# Side-chain replacements in a minibinder against an archaeal protein

The target was a C-glycoside deglycosidase beta subunit domain-containing protein from Candidatus Bathyarchaeota archaeon.

Target sequence: MAEKHFASEEDFGQFMKDVQLVADLLLLPNKEMENVDLDGDGQIDGFQFELGNPLYTAQPLSSIRGFSLAINGEEIDPEKITFILRKNRINLKSVSTIPELWWRYGEIIHVFVEKPGGLKPGKYQVECSLTMTPAFYTFYPENTALSTRTTMIVK

Starting binder: MPFDYFKSLFKQLSPDEFFVIVEDWLLKLKDIVRRRKKPDPEEVKEVIERIGRILKFLWKNYKESRQ

All structures and all effects on binding were computed, not measured.

## I32M

Of the starting design and the I32M candidate, the starting design was by far the better predicted binder. Ile32, in binder helix 2, had rested against target Leu26, whereas the methionine version could not be placed reliably. A compact, branched side chain may fit here better than a long, flexible one.

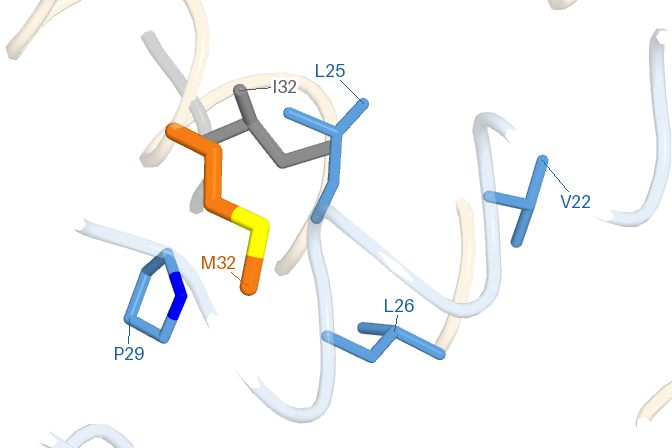
I32M near target Val22, Leu25, Leu26 and Pro29, with the old side chain gray, the new one orange and target residues blue. Here and below, any dashes link polar atoms that lie close in one sampled model; only those that persist from model to model count as bonds in the text.

## R50Y+R53H+F57Y

With R50Y+R53H+F57Y, engagement of the target was expected to be severely impaired. In binder helix 3, both arginines had formed salt bridges with target Asp18, and Phe57 had lain against target Ala7, Asp11, Phe12 and Phe15. No dependable complex emerged, and the three effects could not be separated.

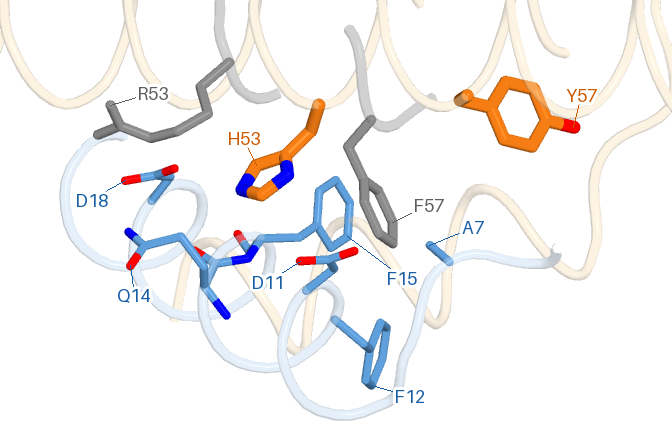
F57Y and R53H overlaid on the earlier pose, near target Phe12, Phe15 and Asp18.

## M1L+F6E

Predicted binding under M1L+F6E was preserved, and the parent sequence was kept. The binder shifted, and its N-terminal residue exchanged target Phe139 for Met16 and a backbone hydrogen bond to Gln20. In helix 1, Glu6 retained target Phe12 but lost Phe15 and Phe139. New contacts with target Tyr140, Pro141 and Leu146 may have compensated.

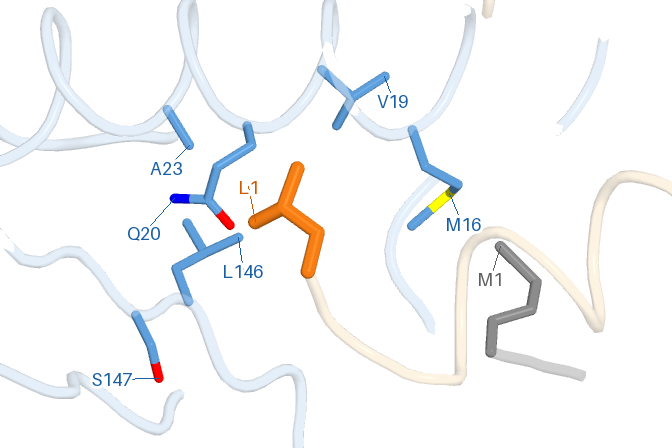
M1L near target Met16, Val19 and Gln20, with the old binder overlaid on the new pose.

## K7Y+F57N

The parent sequence was predicted to bind far better than the K7Y+F57N candidate. Binder Lys7 had touched target Phe6, and the new arrangement was uncertain. Small, polar asparagine probably could not replace a ring against target Phe12 and Phe15, although K7Y may have contributed.

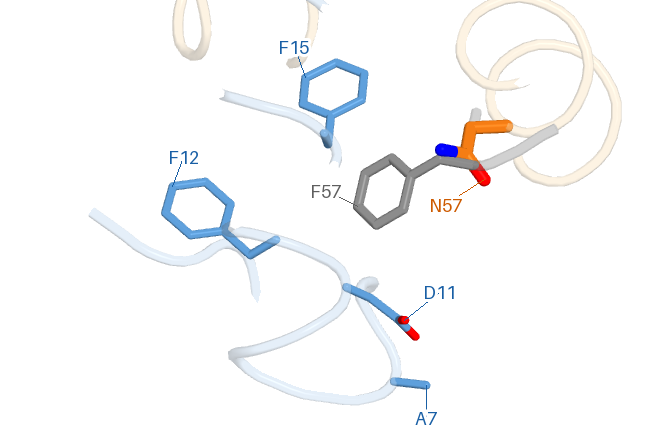
F57N near target Ala7, Asp11, Phe12 and Phe15.

## E46R+F57Y

E46R+F57Y was expected to weaken engagement and gave no trustworthy pose. Binder Glu46, in helix 3, had made no consistent target contact. This cast suspicion on the hydroxyl added at position 57, though the charge reversal could also have mattered.

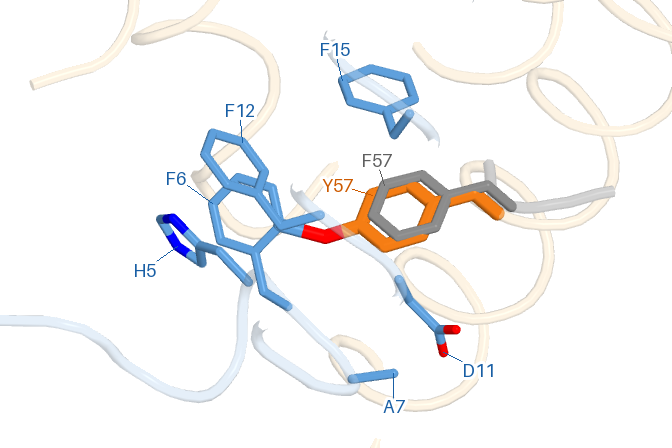
F57Y near target Ala7, Asp11, Phe12 and Phe15.

## R50A+L58M

Modelled binding improved under R50A+L58M, which became the parent sequence. Binder Ala50 still touched target Asp18, without arginine's salt bridge or its contact with Leu21, while Met58 kept leucine's contacts with target Phe15 and Phe139. Binder Ile51 and Arg53 gained packing against target Val22 and Asp18, respectively, suggesting that helix 3 sat more closely.

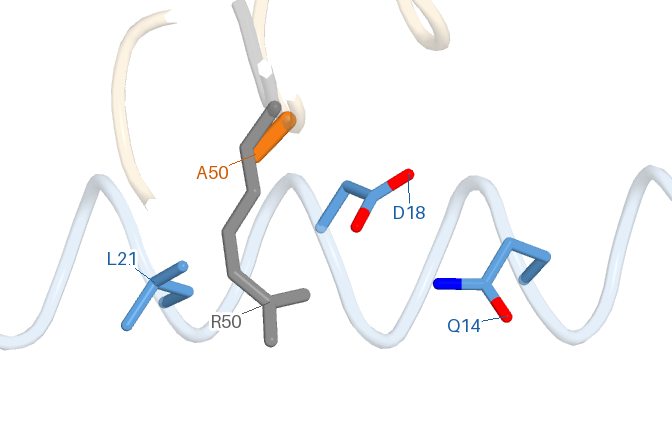
R50A near target Gln14, Asp18 and Leu21.

## I21N

The parent sequence was a much better predicted binder than the I21N candidate, whose placement was unresolved. Ile21, in binder helix 2, had met target Thr138 and Phe139. A polar amide probably suited this aromatic surface poorly.

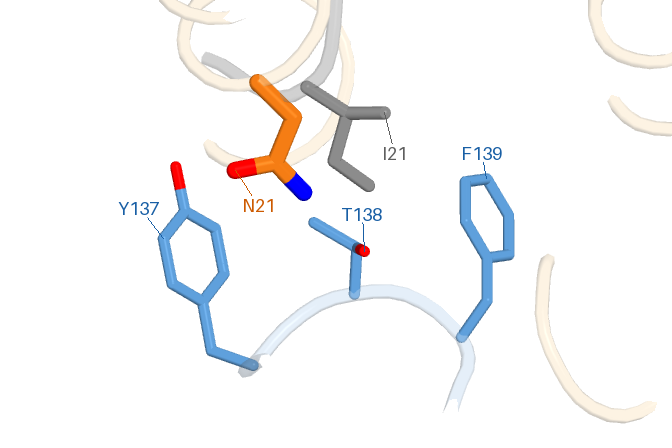
I21N overlaid on the earlier pose, near target Tyr137, Thr138 and Phe139.

## R35P

R35P was expected to impair engagement. Arg35, in a binder loop, had only grazed target Gly106; proline made no lasting contact, and binder Lys37 reached target Asn30. The contacts did not explain the decline, though proline may have constrained the loop.

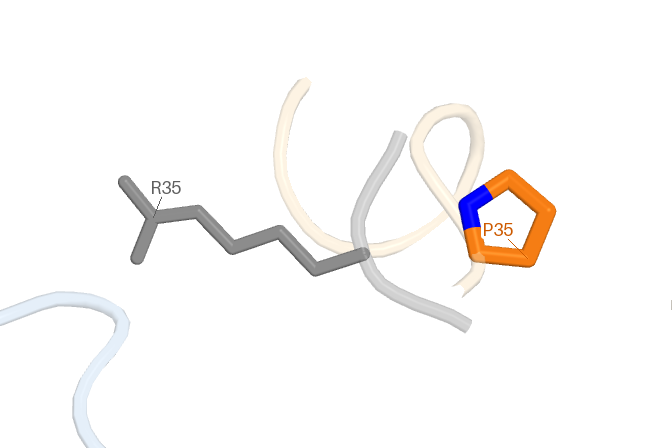
R35P, with the old binder overlaid on the new pose and no target residue close enough to draw.

## V20K+D31K

Computed binding fell under V20K+D31K. In binder helix 2, Val20 had made no regular contact and Asp31 had brushed target Leu26 and Tyr105; neither lysine engaged the target. The binder shifted and its Met58 left target Phe139, suggesting an indirect effect.

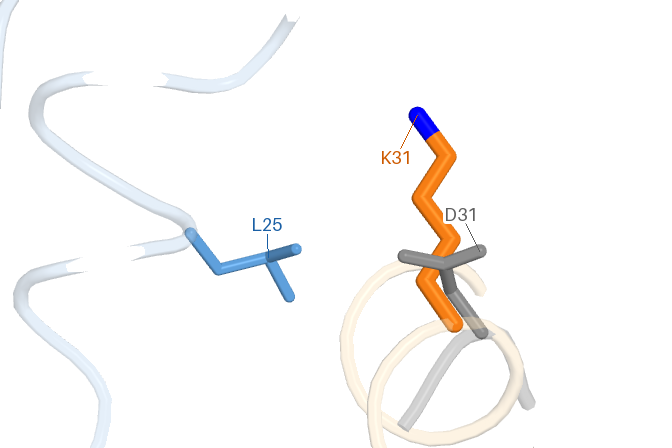
D31K near target Leu25, with the old binder overlaid on the new pose.

## F6Y+I32R

Predictions strongly favored the parent sequence over F6Y+I32R, for which no reliable complex was found. Binder Phe6 had contacted target Phe12, Phe15 and Phe139, and binder Ile32 had contacted target Leu25 and Leu26. Both replacements brought polarity to hydrophobic surfaces, but the earlier sensitivity of position 32 made arginine the likelier cause.

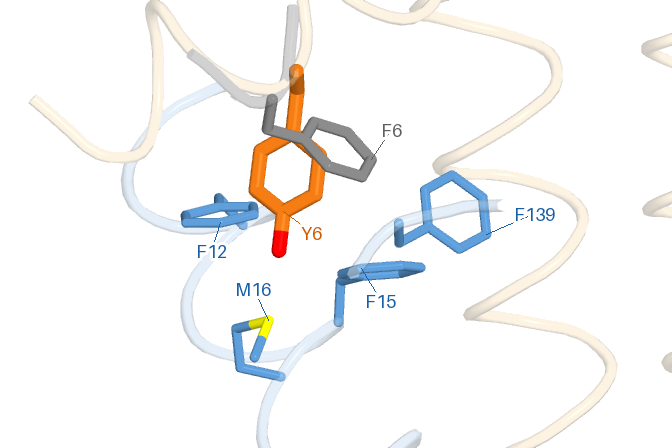
F6Y overlaid on the earlier pose, near target Phe12, Phe15, Met16 and Phe139.

## K37L

K37L was expected to leave engagement about the same and was not retained. Unlike lysine, leucine in this binder loop settled against target Pro29, and binder Lys28 reached target Tyr56. These additions apparently counted for little.

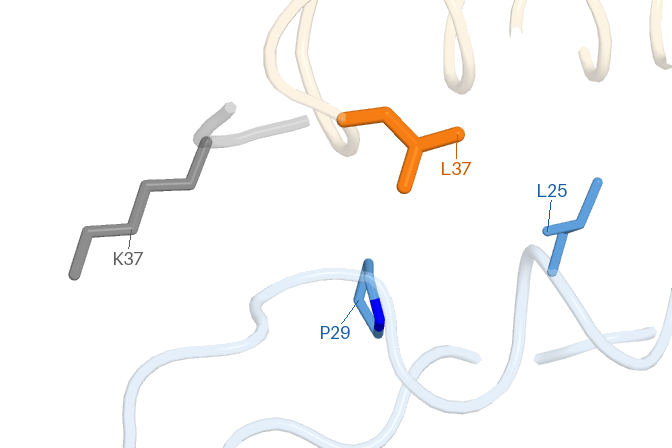
K37L near target Leu25 and Pro29, with the old binder overlaid on the new pose.

## I21L+K28I+L29A

Predicted binding improved under I21L+K28I+L29A, and this candidate became the parent sequence. In binder helix 2, Leu21 kept target Phe139 but lost Thr138, while Ile28 kept target Leu26 and traded Val22 for Tyr137. Position 29 made no consistent contact before or after. Binder Trp25 also gained target Tyr137. Removing a charge from this hydrophobic patch plausibly helped, but no replacement was tested alone.

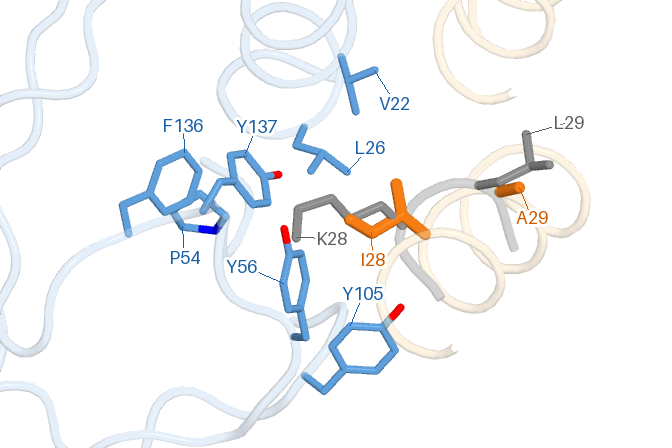
K28I and L29A near target Val22, Leu26, Tyr56 and Tyr137.

## I28Y

The parent sequence was a better predicted binder than the I28Y candidate. Tyrosine kept target Leu26 and Tyr137 and added Val22 and Tyr56, the latter with a backbone hydrogen bond. However, binder Val47 left target Val22, and the salt bridge from binder Glu43 to target Lys31 disappeared. The bulky ring may have displaced helix 3.

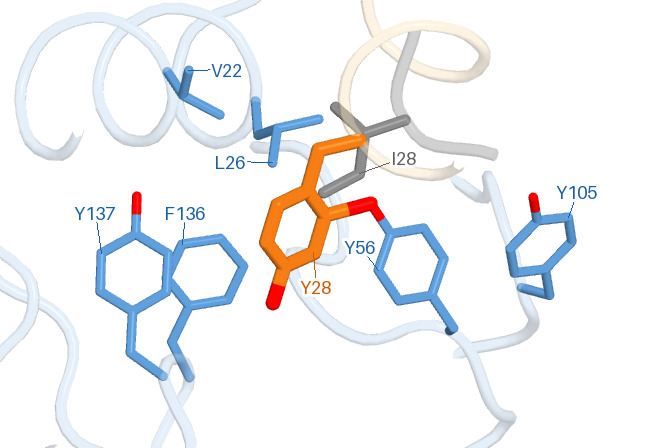
I28Y near target Val22, Leu26, Tyr56 and Tyr137.

## W25F

W25F was expected to enhance engagement and was carried forward. Tryptophan, in binder helix 2, had contacted target Val19, Val22 and Tyr137; phenylalanine lay against Tyr137 and Phe139. Binder Val47 also reached target Leu21. The smaller ring probably fitted the aromatic loop better and let helix 3 settle.

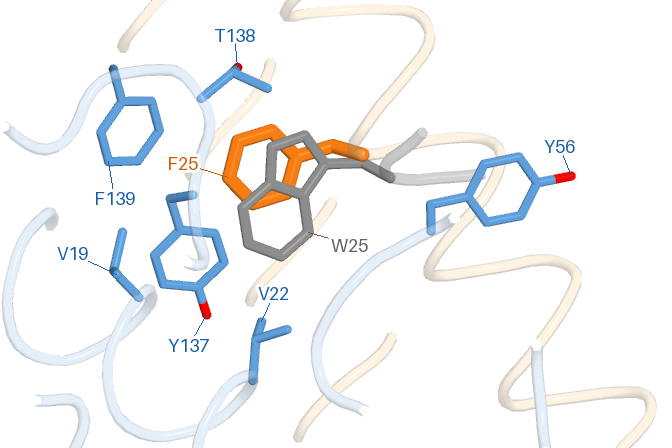
W25F near target Val19, Val22, Tyr137 and Phe139.

## F10Y+L27T+D31E

Modelled binding dropped sharply under F10Y+L27T+D31E. Binder Tyr10 kept target Phe6 and added Phe15, but Thr27 lost leucine's contact with target Tyr56, and Glu31 only skimmed target Tyr105, against which aspartate had rested. Binder Glu43 also lost its salt bridge. These losses apparently outweighed new hydrogen bonds from binder Arg35.

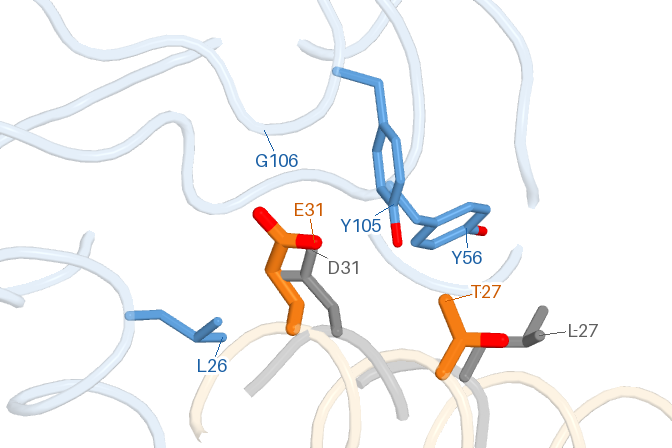
D31E and L27T near target Leu26, Tyr56, Tyr105 and Gly106.

## L27E+D31K+V47A

The parent sequence was predicted to bind better than L27E+D31K+V47A. Binder Glu27 lost target Tyr56, while binder Lys31 moved from target Tyr105 to Leu26 and the Asn53 backbone. In helix 3, alanine scarcely reached target Leu21, Val22 and Leu25, which Val47 had covered. Reduced hydrophobic contact and the loss of binder Glu43's salt bridge probably both contributed.

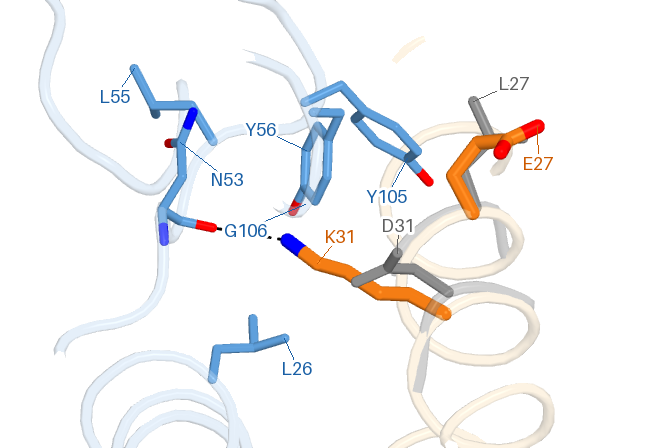
D31K and L27E near target Leu26, Asn53, Tyr56 and Tyr105.

## P2Q+D31T+V44F

P2Q+D31T+V44F was expected to impair engagement greatly. Binder Gln2 loosened proline's contact with target Phe12, and Phe44 lost valine's marginal contact with target Leu25. Thr31 touched target Leu26 and hydrogen-bonded to Tyr105, yet binder Val47 left target Leu21 and Val22, and the Glu43 salt bridge broke. Helix 3 seemed less well seated.

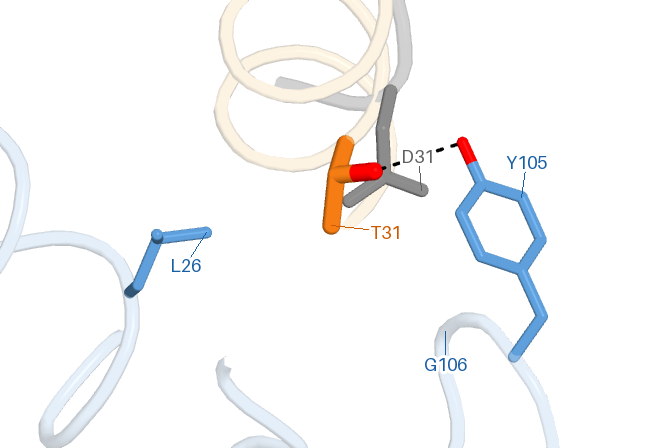
D31T near target Leu26, Tyr105 and Gly106.

## K7E+L27Y+E43V

Computed binding was much weaker under K7E+L27Y+E43V. Binder Glu7 still touched target Phe6, while position 27 moved from target Tyr56 to Tyr105. Val43 lost both glutamate's contact with target Leu25 and its salt bridge to target Lys31, a plausible but unisolated cause.

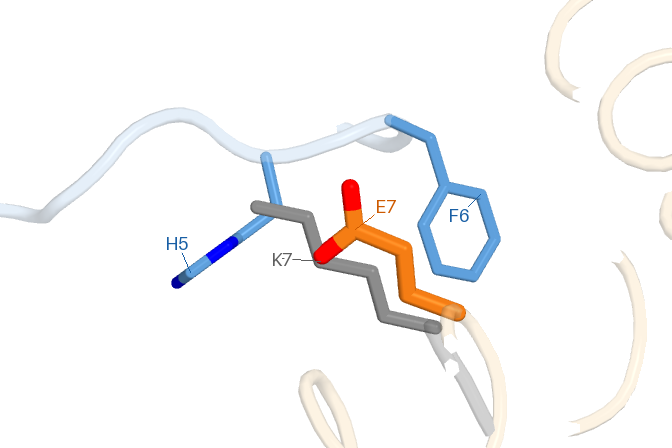
K7E near target His5 and Phe6, with the old binder overlaid on the new pose.

## I32T+V47A

The parent sequence was by far a better predicted binder than I32T+V47A. Binder Thr32 lost target Leu25, Ala47 hardly reached target Leu21, Val22 and Leu25, and the Glu43 salt bridge was again absent. Both side chains were probably too small to cover this hydrophobic helix face.

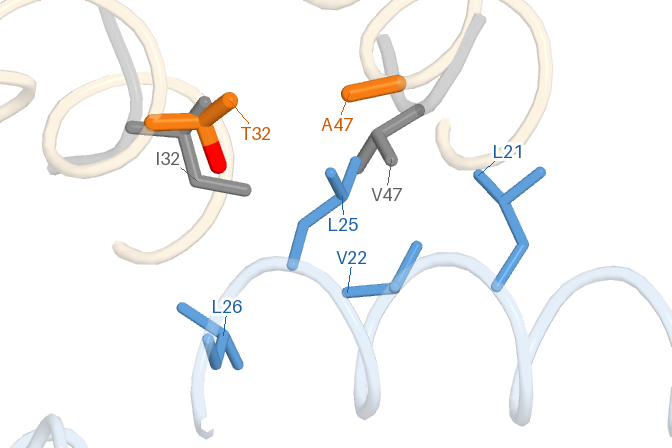
V47A and I32T near target Leu21, Val22, Leu25 and Leu26.

## Final design

The best design combined I21L+W25F+K28I+L29A+R50A+L58M. It was predicted to bind far better than the starting design, with a confidently modelled interface.

Final sequence: MPFDYFKSLFKQLSPDEFFVLVEDFLLIAKDIVRRRKKPDPEEVKEVIEAIGRILKFMWKNYKESRQ

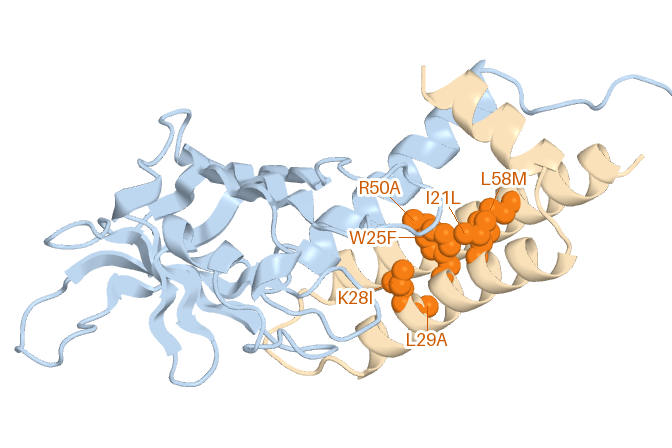
The final complex, with the target pale blue, the binder pale orange and side chains differing from the start as orange spheres.

## What the predictions favored

The predictions favored well-sized hydrophobic side chains along the target helix. Binder Phe57 and Phe6 covered target Phe12 and Phe15, and binder Ile54 met target Phe15 and Val19. Binder Ile28, Ile32, Val47 and Ile51 covered the patch formed by target Leu21, Val22, Leu25 and Leu26. Against the target's Tyr137–Phe139 loop, the preferred binder residues were aliphatic at position 21 and phenylalanine rather than tryptophan at 25.

At the edges, the favored design kept binder Leu27 against target Tyr56 and Asp31 against Tyr105, with salt bridges from binder Arg53 to target Asp18 and from binder Glu43 to target Lys31. Alanine sufficed at binder position 50.

Single replacements argued against asparagine at binder position 21, tyrosine at 28, methionine at 32 and proline at 35. Every candidate altering Leu27, Asp31, Glu43, Val47 or Phe57 also fared worse, although each carried other replacements. Added contacts did not ensure stronger predicted binding, particularly when helix 3 lost contacts in exchange.